Interviewer: The target is an OmpR/PhoB-type domain-containing protein from Burkholderiales: MRRSRPVSSATELGDLRFDRDTRRATVRGEPLELSPREWMLLELLLSQRDRVVTKDQIGEAWALDRTEAGAPSSIEVYIHRLRRKLEQSGLSIRTVRGLGYLLEAEA

The starting minibinder is: SASEHFAGMVREFLIDAREEGNDARYIRMLSTLLYKLERGLLTPRQARDLIKRYVREAEEEHRSNFRFLLSAIEEIMQ

Computed backbone of the complex, before any changes:
Amino acid sequence: MRRSRPVSSATELGDLRFDRDTRRATVRGEPLELSPREWMLLELLLSQRDRVVTKDQIGEAWALDRTEAGAPSSIEVYIHRLRRKLEQSGLSIRTVRGLGYLLEAEA
Amino acid sequence: SASEHFAGMVREFLIDAREEGNDARYIRMLSTLLYKLERGLLTPRQARDLIKRYVREAEEEHRSNFRFLLSAIEEIMQ
């Protein structure tokens, strides 16, 4: 198992590289096109690695966005979209019934 | 409500499809489903059956979205 990197400008997990400073993400070196809410969702899941992220936590993170237009958006649809975008990354998002979502490396 | 939440999910896919310029057939599938849901024209069973048909009929690139919607409506029905 690879040692976790310290908090810095970039995080690497599986084939994903996630750079907060430039707001860029890549999978196997290819740019990952993320909407602002998808970015925030992935950032939250990465920061809580090894812990389940609840729907309430996701809602709170999105509520802090200064561009929140108030239009409700389905967390489930964003999870589905992010799953699709992570298909070649070696990562998966698992639904933990009754609790929330967990980002994990595939075996 | 659960049915309003579900219709909201269909609406999100329809908005994306229009913004991305997806094919007219896919847009018609989503808009037909949404129209019927918003007007209360489908029982949950009828909605599930329509979505099942869309999974079979949709182009490969859109099937995952209809499979997602199928799982969601089946959860509501439990």

Designer: All structures and binding changes here are computational predictions, not experimental observations.

Interviewer: What happens with E12M, D16K and S64T in the binder?

Designer: Predicted binding is greatly reduced, and the mutant cannot be placed reliably. In the parent sequence, E12 hydrogen-bonds to the target's S74 backbone, D16 forms a salt bridge with target R81, and S64 hydrogen-bonds to target R84. Lysine would bring like charges together, though any of the changes could contribute.

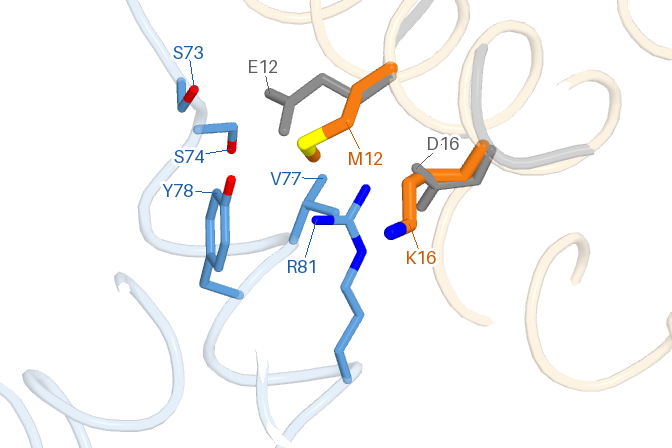
Overlay of E12M and D16K near target S74 and R81, with old side chains gray, new ones orange and target residues blue. In every panel, a dashed line is a polar contact in that particular model; some don't hold up in repeat predictions, and the text doesn't count them.

Interviewer: And M9H, E12I and D16G, all in helix 1?

Designer: This ranks far worse, with no dependable bound structure. The parent's M9 rests against target V77, a nonpolar contact that histidine may suit less. Glycine cannot keep the salt bridge and tends to loosen helices.

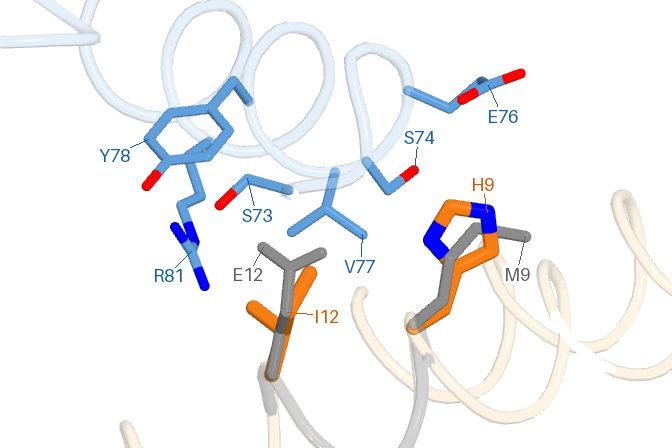
Overlay of E12I and M9H near target S74 and V77.

Interviewer: What about E12Q, F68R and E75D?

Designer: The mutant is predicted to bind much worse, and its position is uncertain. F68, in helix 4, lies against target E76, V77 and H80, where arginine would replace a nonpolar ring with a charge. Shortening E75 might also strain its salt bridge to target R97.

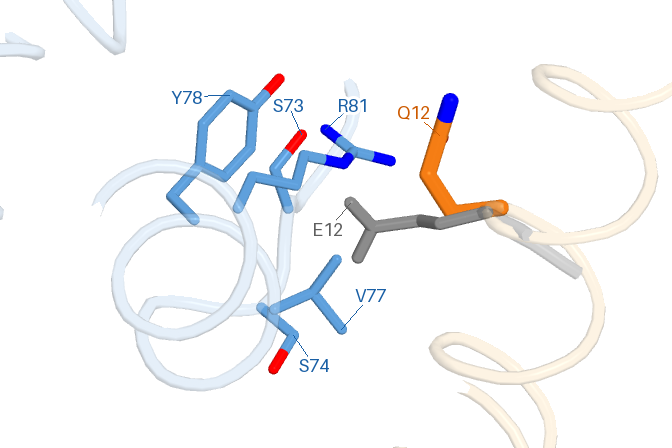
Overlay of E12Q near target S74, V77 and Y78.

Interviewer: Suppose helix 4 takes S64D, N65H and F68K.

Designer: It ranks far worse, without a trustworthy pose. The parent's N65 hydrogen-bonds to target H80, which F68 also touches, so both contacts with that histidine are disturbed along with the S64 site.

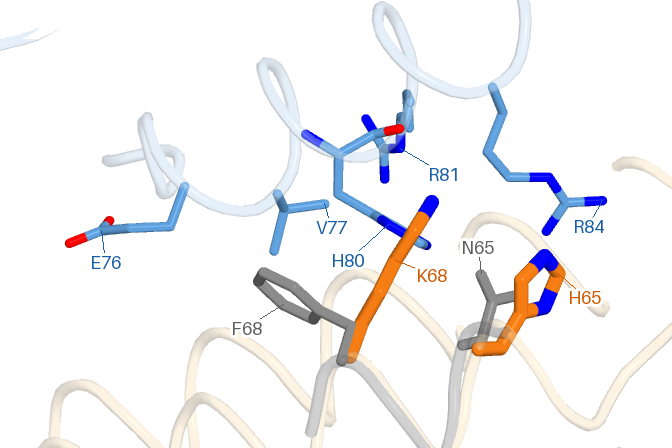
Overlay of F68K and N65H near target V77, H80 and R84.

Interviewer: How do E12Y, F68L and E75P fare?

Designer: Predicted binding drops sharply, and no clear complex emerges. Leucine stays nonpolar but lacks phenylalanine's flat face. Proline could also distort helix 4, so the cause remains open.

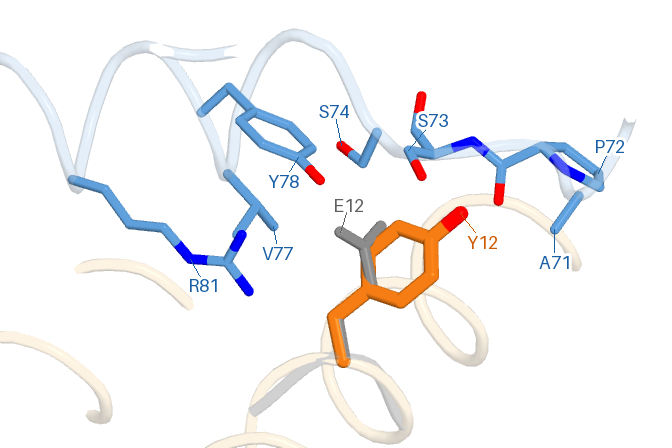
Overlay of E12Y near target S74, V77 and Y78.

Interviewer: And E12S, F13Y and F68K?

Designer: These rank far worse and leave the placement unresolved. The parent's F13 and F68 both touch target V77 and H80. Adding a hydroxyl to one and replacing the other with a charge plausibly spoils a shared nonpolar patch.

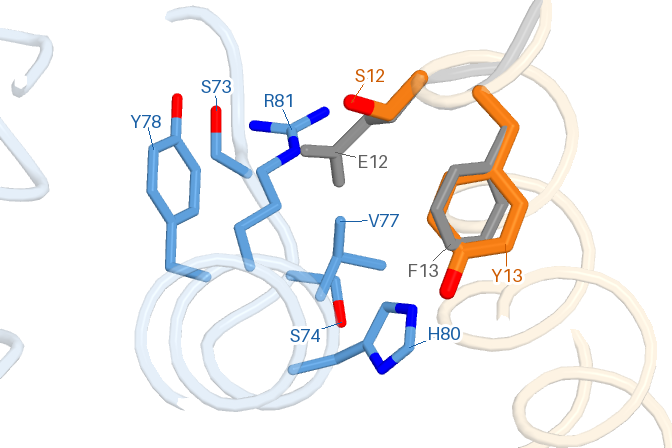
Overlay of E12S and F13Y near target S74, V77 and H80.

Interviewer: What do E12L, F13V and E75Q do?

Designer: Predicted binding is reduced. L12 still touches target S74 and V77 but loses the backbone hydrogen bond. The smaller V13 reaches target V77 but not H80, and Q75 gives up the salt bridge to target R97. The starting design remains the parent sequence.

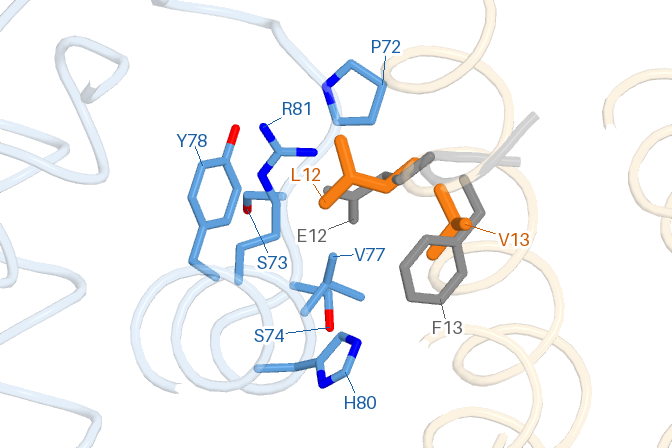
E12L and F13V near target S74, V77 and H80.

Interviewer: What about D16I, S64A and N65D?

Designer: Predicted binding is greatly improved, and this becomes the parent sequence. I16 trades a salt bridge for packing against target Y78 and R81. A64 stays against target R84 without the hydrogen bond, while D65 keeps the bond to target H80. Binder E12 leaves the target's S74 backbone, gaining a salt bridge to target R37, plus packing and a hydrogen bond with target Y78. Covering that tyrosine may help, but no change is isolated.

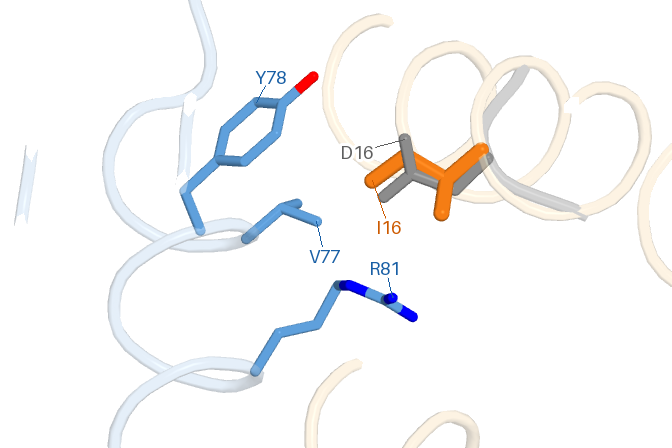
Overlay of D16I near target V77, Y78 and R81.

Interviewer: From there, what of F13N, D65E and E75D?

Designer: The mutant ranks worse. E65 keeps the hydrogen bond to target H80 and adds a salt bridge to target R84, but N13 only grazes target V77 and loses H80. Position 75 has no stable contact before or after. The missing ring probably outweighs the added charge pair.

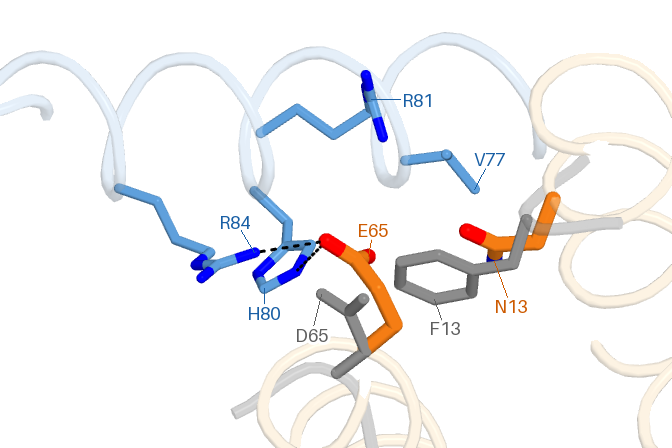
D65E and F13N near target V77, H80 and R84.

Interviewer: And E20K, F68L and E75G?

Designer: They are predicted to bind far worse, with no reliable arrangement. The parent's E20, in helix 1, sits near the like-charged target E38 but pairs with target R81. Lysine would reverse both relationships. The mutant also loses the F68 ring and puts glycine in helix 4.

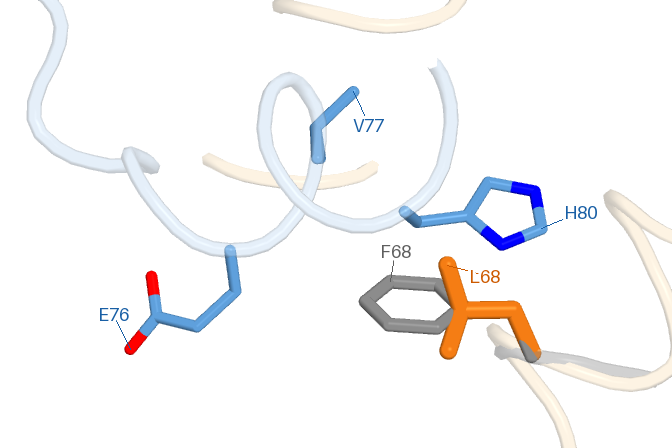
Overlay of F68L near target E76, V77 and H80.

Interviewer: How about G8L, I16V and D65N?

Designer: Predicted binding falls steeply, and the pose is uncertain. G8, in helix 1, skims target S73 and S74, where leucine might not fit. Valine offers less surface to target Y78 and R81, and asparagine removes a charge beside target H80.

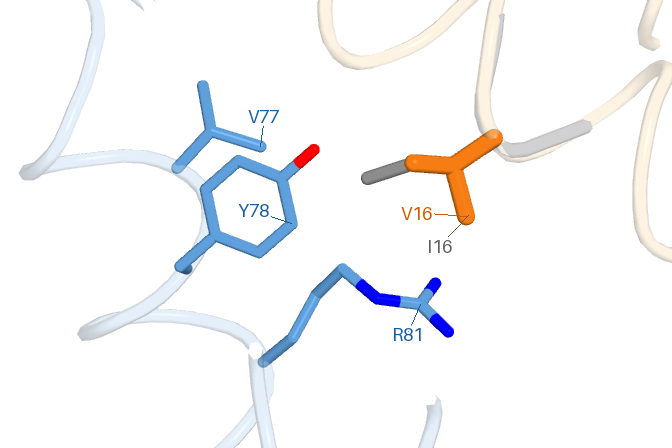
Overlay of I16V near target Y78 and R81.

Interviewer: What happens with E12Q, E20L and Y26I?

Designer: This ranks better and becomes the parent sequence. Q12 loses the salt bridge to target R37 but keeps touching target S74, V77 and Y78, including the hydrogen bond to Y78. L20 leaves target R81 and E38 to settle against target E33 and S35, perhaps relieving repulsion. I26, in helix 2, has no stable target contact, nor did the tyrosine. Binder E19 now meets target P36, and D65 pairs with target R81. E12Q also appears in an earlier, poorer mutant, so its context seems to matter.

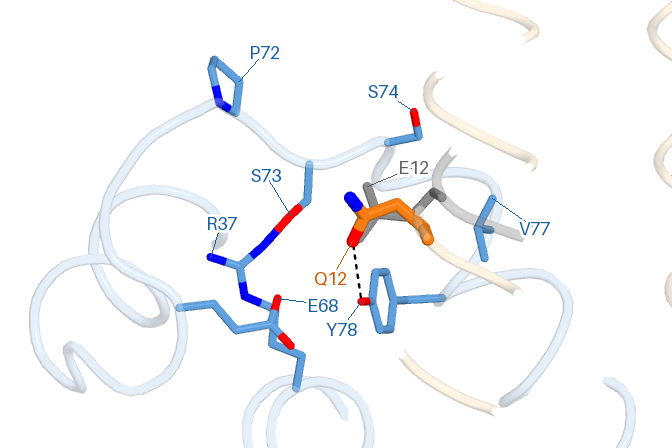
E12Q near target R37, S74, V77 and Y78.

Interviewer: And F13I, E61V and F68L?

Designer: The mutant ranks far worse and cannot be positioned with confidence. E61, in helix 4, has no lasting target contact, whereas F13 now touches target V77, H80 and R81. Losing both rings is the likelier cause, even with nonpolar replacements.

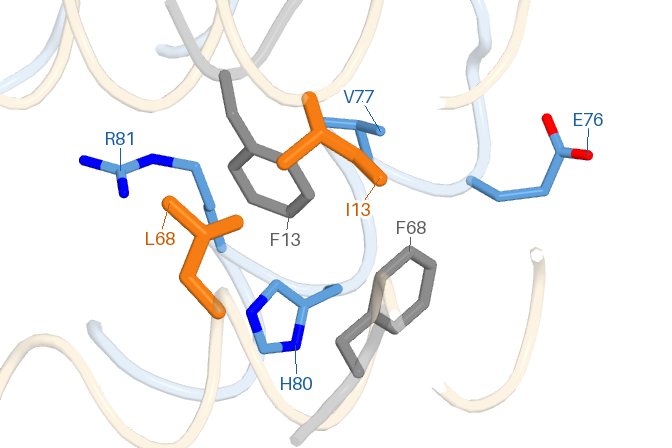
Overlay of F68L and F13I near target V77, H80 and R81.

Interviewer: What about F13Y, E19W and A64Q?

Designer: Predicted binding is much reduced. W19 extends from target P36 to S35 and T67, and Q64 still touches target R84. However, Y13 keeps only target V77 and R81, and D65 loses its hydrogen bond to target H80. Losing hold of that histidine may cost more than tryptophan adds.

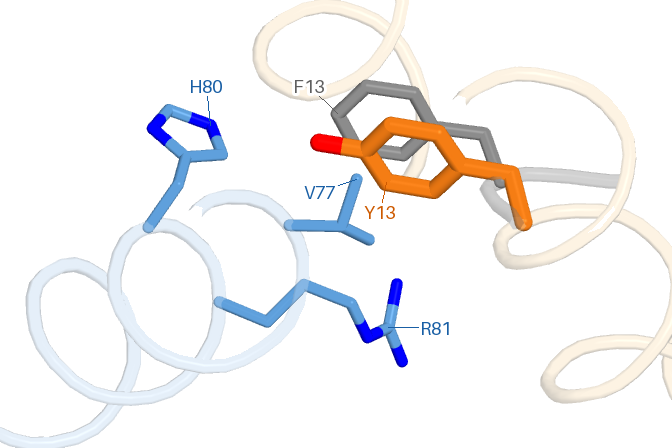
F13Y near target V77, H80 and R81.

Interviewer: Suppose the changes are M9L, I16V and A64Q.

Designer: That ranks far worse. L9 only brushes target E76 and V77, V16 shifts from target R81 toward V77, and Q64 stays against target R84. Binder H5 loses its hydrogen bond to target E76, and Q12 its bond to target Y78. New contacts, including one between binder E19 and target Y78, apparently cannot make up for a reseated helix 1.

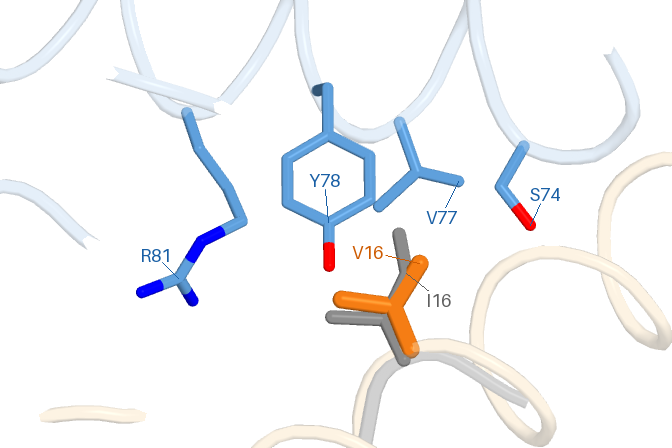
Overlay of I16V near target V77, Y78 and R81.

Interviewer: And Q12E, I16L and K36G?

Designer: The mutant is predicted to bind much worse. E12 regains the salt bridge to target R37, and L16 adds target E38 to its neighbors, while binder E19 loses target P36. The contacts do not readily explain so large a drop. Position 36 of the binder makes no stable contact, but glycine could weaken helix 2.

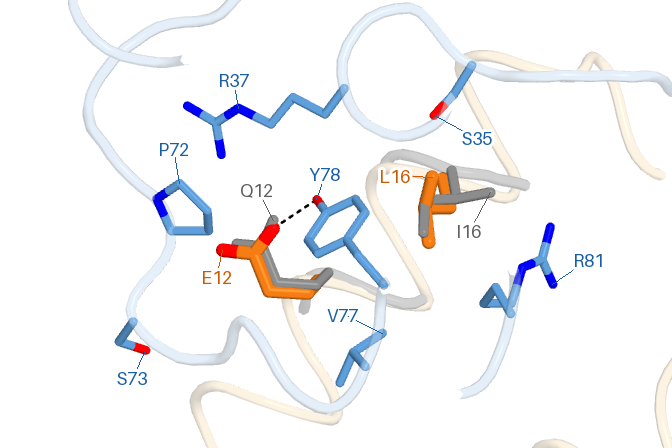
Q12E and I16L near target R37, Y78 and R81.

Interviewer: How do M9I, I15Y and L20H fare?

Designer: Predicted binding is greatly reduced. I9 only skims target V77 and its neighbors, Y15 loses isoleucine's contact with target E68, and H20 moves from target E33 and S35 to R81. Binder Q12 also lets go of target Y78. Helix 4 gains polar contacts with target R84, but these seem not to offset the losses along helix 1.

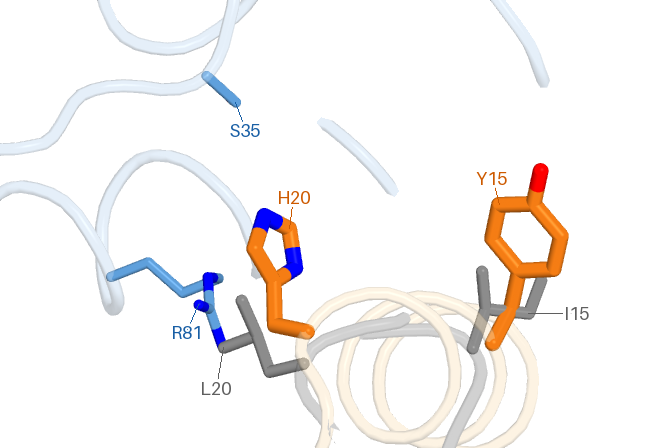
Overlay of L20H and I15Y near target S35 and R81.

Interviewer: What of Q12I, E60Y and D65A?

Designer: They rank far worse, with no credible bound structure. E60, in helix 4, has no stable target contact. The other replacements cannot supply Q12's hydrogen bond to target Y78 or D65's polar links to target H80 and R81, which may explain the decline.

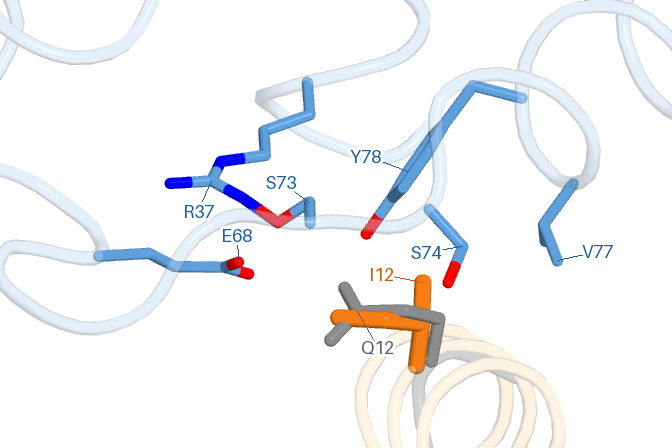
Overlay of Q12I near target S74, V77 and Y78.

Interviewer: And Q12D, F13D and E61D?

Designer: Predicted binding is far worse, and the placement is unclear. Aspartate may be too short at position 12 to reach target Y78, and at position 13 it puts a charge where a ring covered target V77.

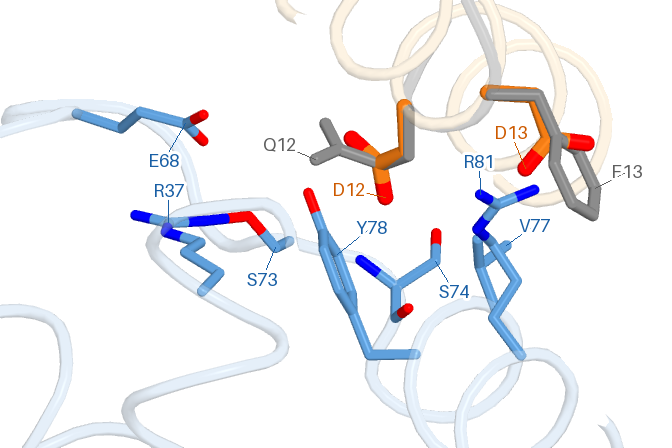
Overlay of Q12D and F13D near target V77, Y78 and R81.

Interviewer: Which design ranks best overall?

Designer: The one carrying D16I, S64A and N65D, then E12Q, E20L and Y26I. It has a confidently modelled interface and is predicted to bind far better than the start: SASEHFAGMVRQFLIIARELGNDARIIRMLSTLLYKLERGLLTPRQARDLIKRYVREAEEEHRADFRFLLSAIEEIMQ

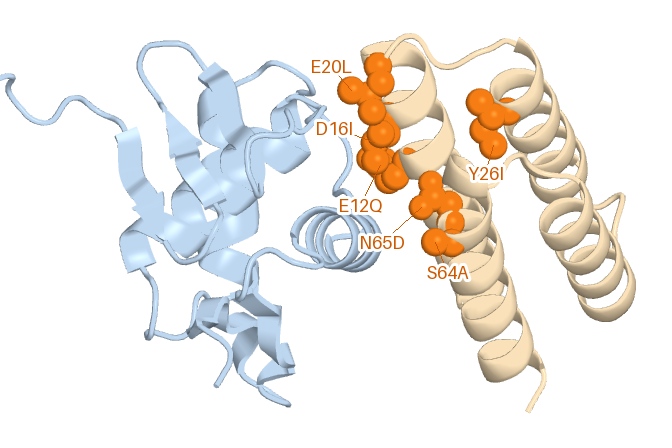
The final complex, with the target pale blue, the binder pale orange and changed side chains as orange spheres.

Interviewer: What does this target want from a binder?

Designer: The predictions favor nonpolar cover for the target helix bearing V77, Y78, H80 and R81, supplied by binder M9, F13, I16 and F68. Around that, they favor hydrogen bonds from binder H5 to target E76 and Q12 to target Y78, an acidic D65 serving target H80 and R81, and a small A64 against target R84. Binder I15, E19 and L20 extend the contact onto target E68, P36, E33 and S35.

They disfavor replacing either phenylalanine, swapping M9 or I16 even for similar residues, and introducing glycine or proline into helices. An extra salt bridge does not guarantee a better rank. Because every mutant combines changes, these preferences are inferred from combinations, not established one residue at a time.